The target is a DUF4387 domain-containing protein.

Target sequence: MRLEDLCAVCRSKNAGPFLITLDMIFKDPAAYGVVAAGRLITRELVADRYRIPPDDVVAIEYIDGLNAVKASYKRRVPAGSPGDPDCYGMNQEAPLLDISFPAELFNR

Starting nanobody, numbered sequentially rather than by an antibody scheme: DVQLQESGGGLVQAGGSLRLSCAASGSISSFLLMGWWRQAPGKEREFVARITSSGSIFLADSVKGRFTISIDSAENTLALQMNRLKPEDTAVYYCFAISSSFYWGQGTQVTVSS

Backbone model:
Amino acid sequence: MRLEDLCAVCRSKNAGPFLITLDMIFKDPAAYGVVAAGRLITRELVADRYRIPPDDVVAIEYIDGLNAVKASYKRRVPAGSPGDPDCYGMNQEAPLLDISFPAELFNR
Amino acid sequence: DVQLQESGGGLVQAGGSLRLSCAASGSISSFLLMGWWRQAPGKEREFVARITSSGSIFLADSVKGRFTISIDSAENTLALQMNRLKPEDTAVYYCFAISSSFYWGQGTQVTVSS
């Protein structure tokens, strides 16, 4: 099952001019519980998918009350600068969504 | 393509120790995350431990202080050192790895008798 299929919402936004935040809100609390139990979305995974150093992923937060994972990483180009293809940080979630998890993790 | 094979399971008395190993068919450095899940009879799979390619470790609360996870790059293996084993640790232990996809091993049985 792809992360895209597990999420009700997966979106990006700016967190100031130098950071992008990815919000991954899960459809099913049980699916969130599996991912959160192992902290399976990691700095290294995000860094690999976005082709940035792991140290540029500044935070991974698991928010149990929202069934959500929040990842923050440094922009390659500051928001609103001449080289910025997306000055609001929207639509940058695609590289993360292709991650697949085996269906048997989510079966009872 | 990717094959994971566990070894080191067996029968041990409570309070004893076992060391599980997981061999990968490709270079273990190609994975972003490796670890262990376990499944007791009639229960769902339970997370045990994982380690990232940079050495960041996360352990389930039930095994903290008793289990140690490590990567041996020279042997191309993932290891789980299990100390002070309890009967509730009885399960099939599955190695797993993540790159672009999630891979399982076939599992190795650990049985802890009182």

All structures and effects on binding described here come from computation, not experiment.

Trial 1 makes F58E/F96H in the nanobody, which is then predicted to bind much more weakly. In the starting design, our first baseline, F58 in CDR2 lies against target G38 and R39, and F96 in CDR3 against target L40. The variant cannot be placed reliably. Making two hydrophobic contacts polar is a likely cause, though their effects cannot be separated.

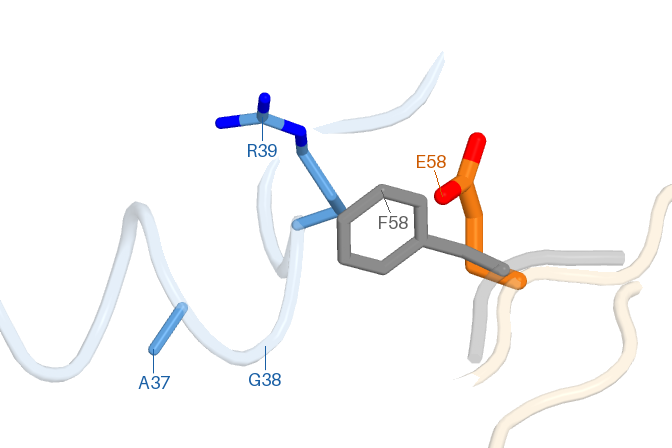
F58E beside target A37, G38 and R39, with the old side chain gray, the new one orange and the target's residues blue. In every panel, a dashed line is a polar contact in that particular model; the text counts only contacts that most of the models share.

Trial 2, F102L, is predicted to bind more weakly. The CDR3 phenylalanine spans target F101, P102 and L105, whereas leucine reaches only P102, and binder W104 loses its own contact with that proline. Binder R45 gains a hydrogen bond to the backbone of target E104, apparently too little to replace the ring's coverage of this hydrophobic patch.

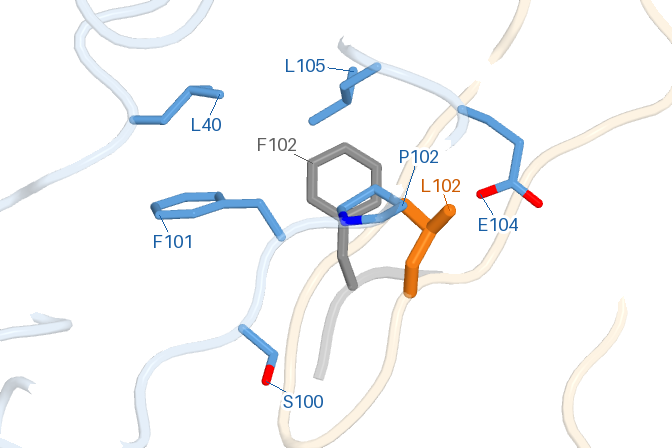
F102L with target F101, P102, E104 and L105.

With L32E/F58P in trial 3, predicted binding is far weaker. L32 in CDR1 normally rests on target L45 and D48, so glutamate would put one carboxylate near another, while proline removes the ring at 58 and may distort the backbone. Both explanations are conjecture, since no dependable complex emerges.

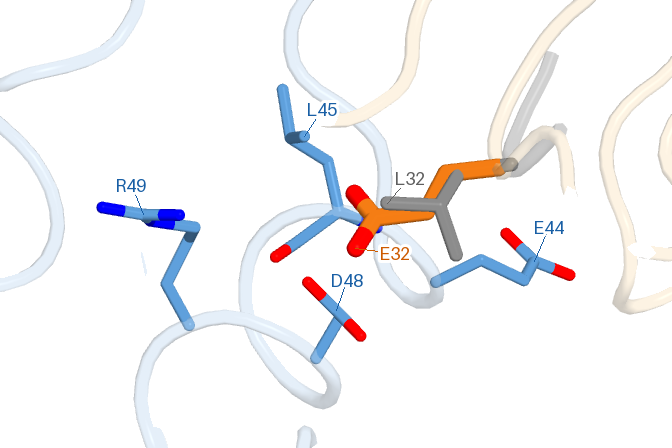
L32E, superimposed on the baseline's pose, near target E44, L45, D48 and R49.

Trial 4 introduces S53G/S54I and is expected to bind more weakly. Binder S53 only grazes target E44, but S54 hydrogen-bonds to it. Glycine makes no lasting contact, isoleucine touches the glutamate without bonding, and binder T52 loses its packing against target T42. The missing hydroxyl at 54 is a plausible cost.

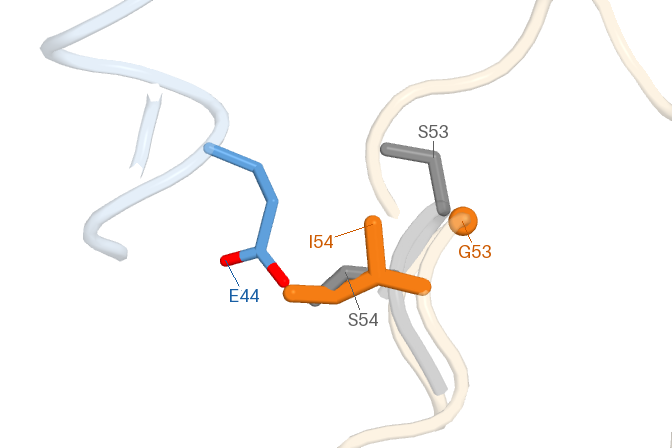
S53G and S54I next to target E44.

In trial 5, L33D/S53H weakens computed binding greatly. Binder L33 sits against target L40 in the baseline, so aspartate would bring a charge to a hydrophobic contact, while histidine adds bulk near target E44. The variant's position is too uncertain to show which matters.

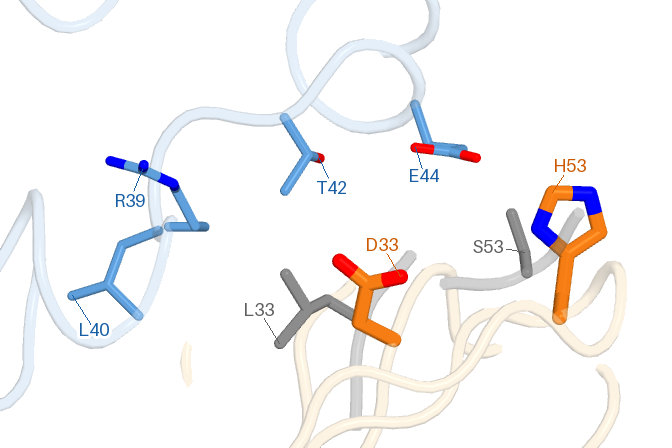
L33D and S53H with target R39, L40, T42 and E44.

Trial 6, L32G/F102Y, is modelled as binding more weakly. Tyrosine keeps the old ring's partners and adds a main-chain hydrogen bond with target S100, and binder R45 again bonds to the backbone of target E104. Glycine, however, gives up target L45 and D48 and merely brushes E44, suggesting that the loss lies at 32.

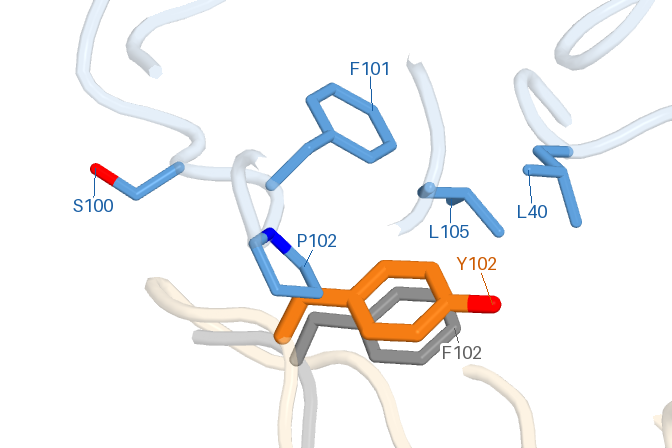
F102Y among target L40, S100, F101, P102 and L105.

Trial 7 combines S54H/F58Y/F102V, and the variant is predicted to bind much more weakly. Histidine touches target E44 and P54 but lacks serine's hydrogen bond, while tyrosine preserves the contacts with target G38 and R39. Valine, like leucine before it, retains only target P102. The losses at 54 and 102 probably add up.

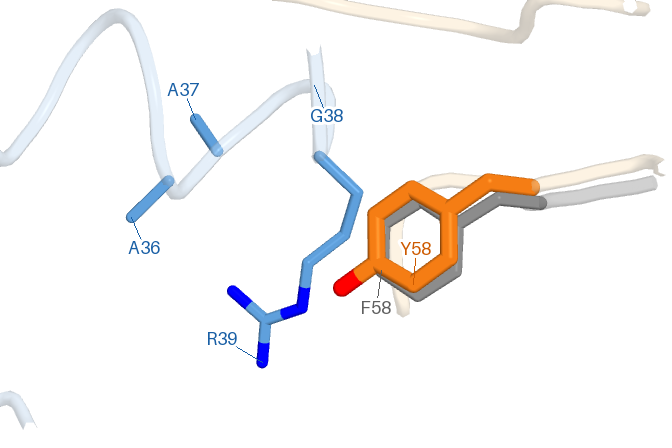
F58Y alongside target A36, A37, G38 and R39.

For trial 8, L32H/F58Q/S100N, the prediction is weaker binding. Binder H32 hydrogen-bonds to target D48, and N100 makes a backbone hydrogen bond with target R49, which serine scarcely reached. Binder I98 also gains contact with target L40, and binder F102 a main-chain bond with target S100. Glutamine at 58 keeps target R39 but loses G38, so removing that ring may outweigh these gains.

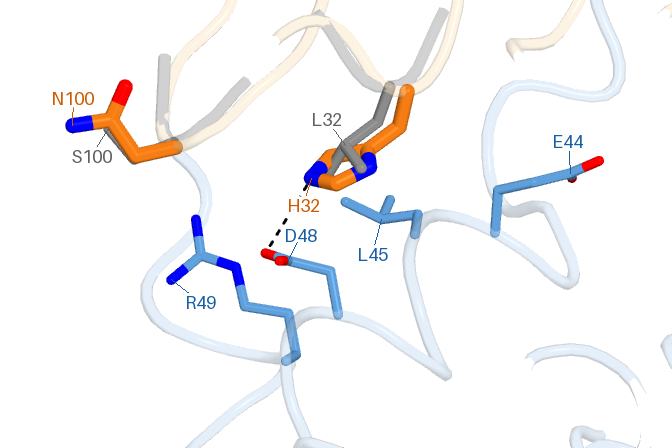
L32H and S100N with target E44, L45, D48 and R49.

Trial 9 tests L32F/F96M, which is expected to bind far more weakly. Both substitutions stay hydrophobic, yet the nanobody finds no well-defined position. Shape may therefore matter too: phenylalanine could crowd the target helix at L45 and D48, and methionine may fit target L40 less well than a ring.

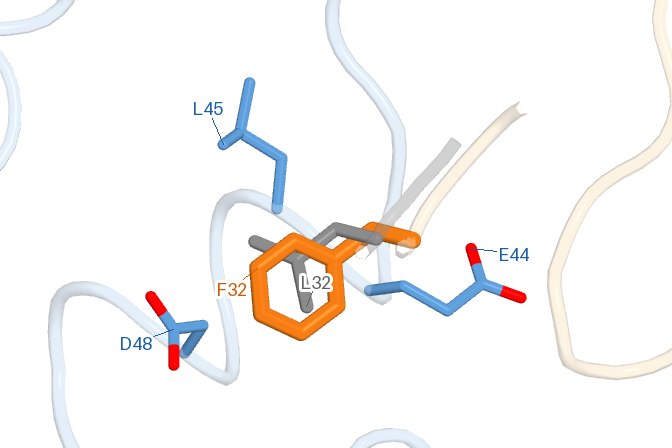
L32F near target E44, L45 and D48.

R50K/S54D/F96Y, in trial 10, is also predicted to bind much more weakly. In the baseline, binder R50 hydrogen-bonds to the backbone of target G38 and R39, a bridge that lysine may struggle to reproduce. Aspartate at 54 would face target E44, and tyrosine would add a hydroxyl near target L40. Without a trustworthy complex, none can be singled out.

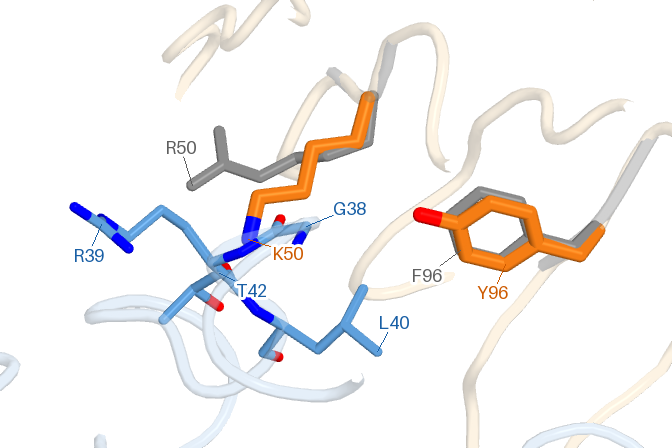
R50K and F96Y, superimposed on the baseline's pose, with target G38, R39, L40 and T42.

Trial 11 makes F58D/S101I, and computed binding becomes far weaker. Binder S101 has no persistent partner to lose, whereas aspartate at 58 removes the flat surface covering target G38 and R39. That makes F58D the likelier cause, although the variant's placement is unresolved.

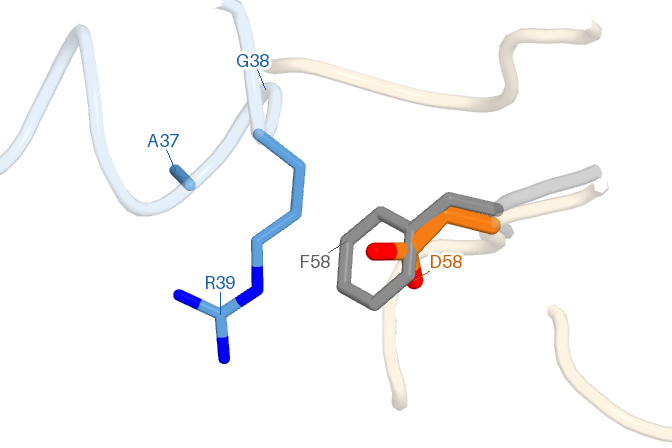
F58D beside target A37, G38 and R39.

In trial 12, F96V/F102L is predicted to bind much more weakly. F102L alone was less damaging and still gave a defined complex, which this pair does not. The additional loss thus points to F96V, perhaps because valine is too short to cover target L40.

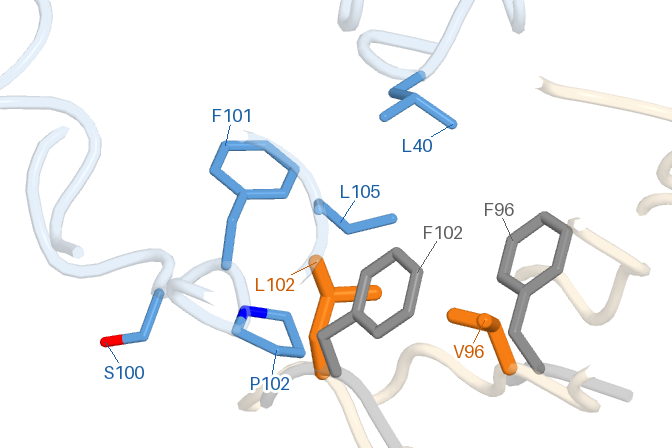
F96V and F102L with target L40, F101, P102 and L105.

Trial 13, F58W, is predicted to bind more tightly and replaces the starting design as the baseline. Tryptophan still lies over target G38 and R39 and adds a hydrogen bond to the backbone of target A37. Glycine leaves the main chain accessible, and an indole seems well suited to it, offering both a flat face and an NH donor.

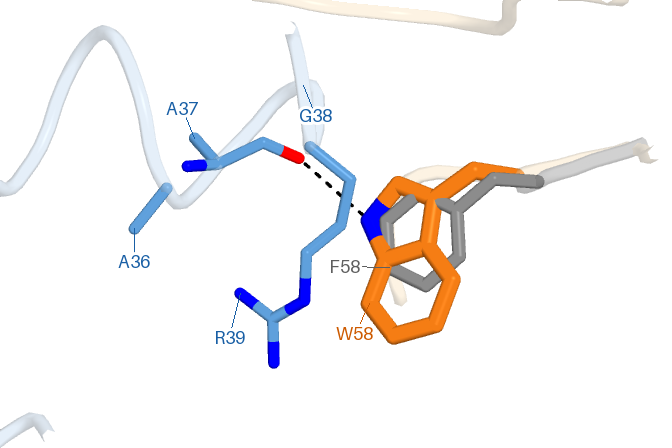
F58W alongside target A36, A37, G38 and R39.

Trial 14 adds T52Q/S54Y/I98L and is modelled as binding far more weakly than this baseline. Glutamine keeps threonine's contact with target T42 and its hydrogen bond to target E44, but no longer packs against that glutamate. Tyrosine loses serine's bond and hardly reaches it. Leucine sits closer against target L45, while binder W104 loses target P102. A looser hold on target E44 is a reasonable explanation.

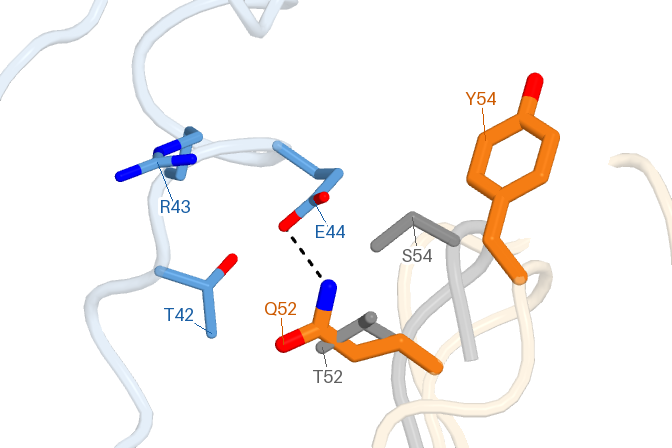
T52Q and S54Y with target T42, R43 and E44.

With L32V/F102W in trial 15, the nanobody is expected to bind more tightly, and both substitutions join F58W in the baseline. Valine retains target L45 and D48 and adds E44. Tryptophan covers target F101, P102 and L105 and extends to L40. A larger ring plausibly fills this patch better, but either substitution could supply the gain.

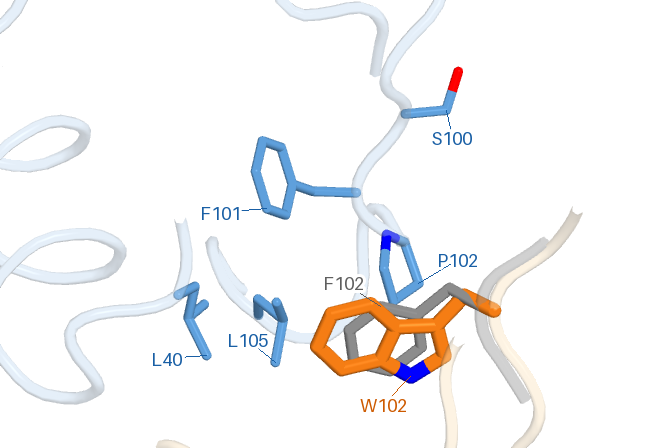
F102W among target L40, S100, F101, P102 and L105.

Trial 16, S53P/S100V, gives much weaker predicted binding. Proline, like serine, only skims target E44, and valine gains a backbone hydrogen bond with target R49. Binder S54 loses its packing against target E44, possibly because proline constrains CDR2, but the contacts do not explain so large a drop.

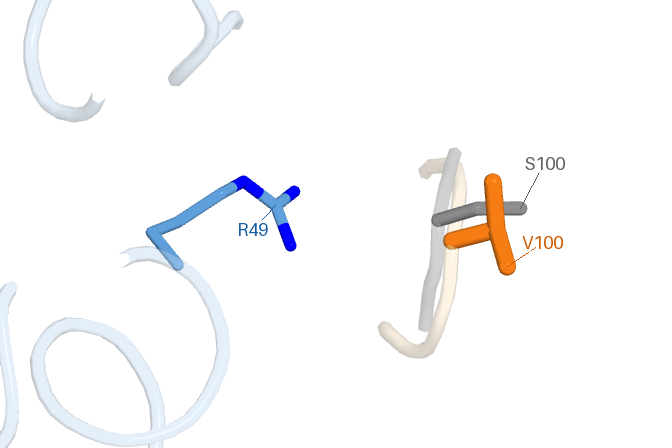
S100V next to target R49.

In trial 17, L33M/S56D/I98M is predicted to bind more tightly, and all three substitutions are kept. Binder M33 preserves the contact with target L40, and M98 lies against target L45 and F101, where isoleucine only grazed L45. This added packing may outweigh two apparent costs: binder D56 puts a negative charge close to target E44, and binder W102 loses target L40. No variant separates the three.

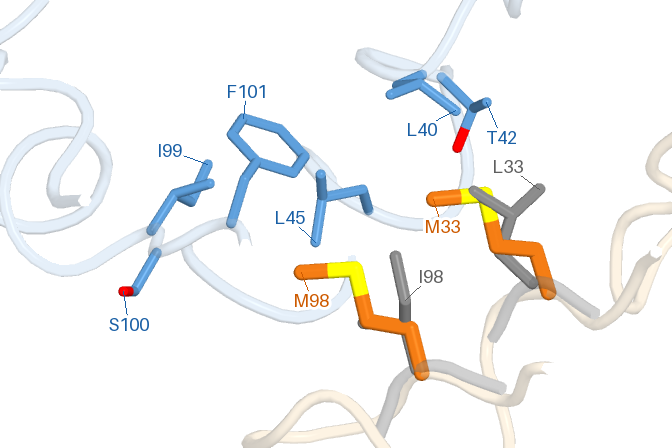
L33M and I98M with target L40, T42, L45 and F101.

The best design carries L32V/L33M/S56D/F58W/I98M/F102W. Its interface is modelled with confidence, and it is predicted to bind much more tightly than the starting nanobody.

Final sequence: DVQLQESGGGLVQAGGSLRLSCAASGSISSFVMMGWWRQAPGKEREFVARITSSGDIWLADSVKGRFTISIDSAENTLALQMNRLKPEDTAVYYCFAMSSSWYWGQGTQVTVSS

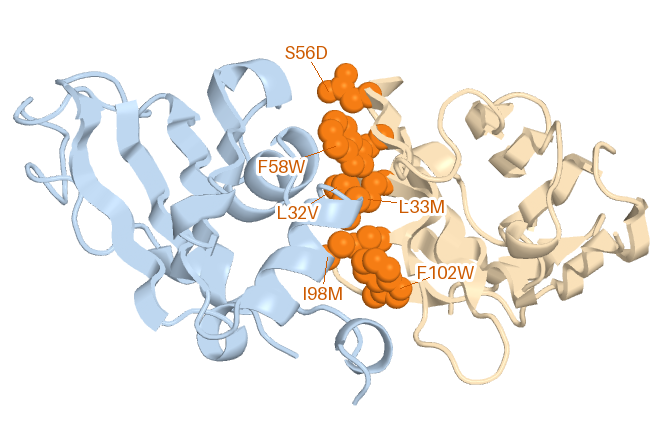
The whole final complex, with the target pale blue, the binder pale orange and side chains that differ from the start as orange spheres.

Against this target, the predictions favor broad hydrophobic cover of target L40, L45, F101, P102 and L105. On the binder, that means an aliphatic residue at 32, leucine or methionine at 33, and a large aromatic at 102, supported by framework W37 and W104. Methionine at 98 appears useful, though it was tested only in combination. F96 is best retained: it makes no clear target contact in the final model, but every variant replacing it loses a reliable placement.

Along target A37 to R39, the predictions favor binder F47 for packing, R50 for backbone hydrogen bonds, and tryptophan at 58 for both, the only gain traced to a single substitution. At target E44, they favor the small hydroxyl side chains of binder T52 and S54.

They disfavor a smaller aliphatic residue at 102 and, on the evidence of combined substitutions, acids at 32, 33 or 58, glycine at 32, bulky residues at 54, and proline in CDR2. Extra hydrogen bonds do not rescue predicted binding in variants that give up hydrophobic packing at 32, 58 or 102.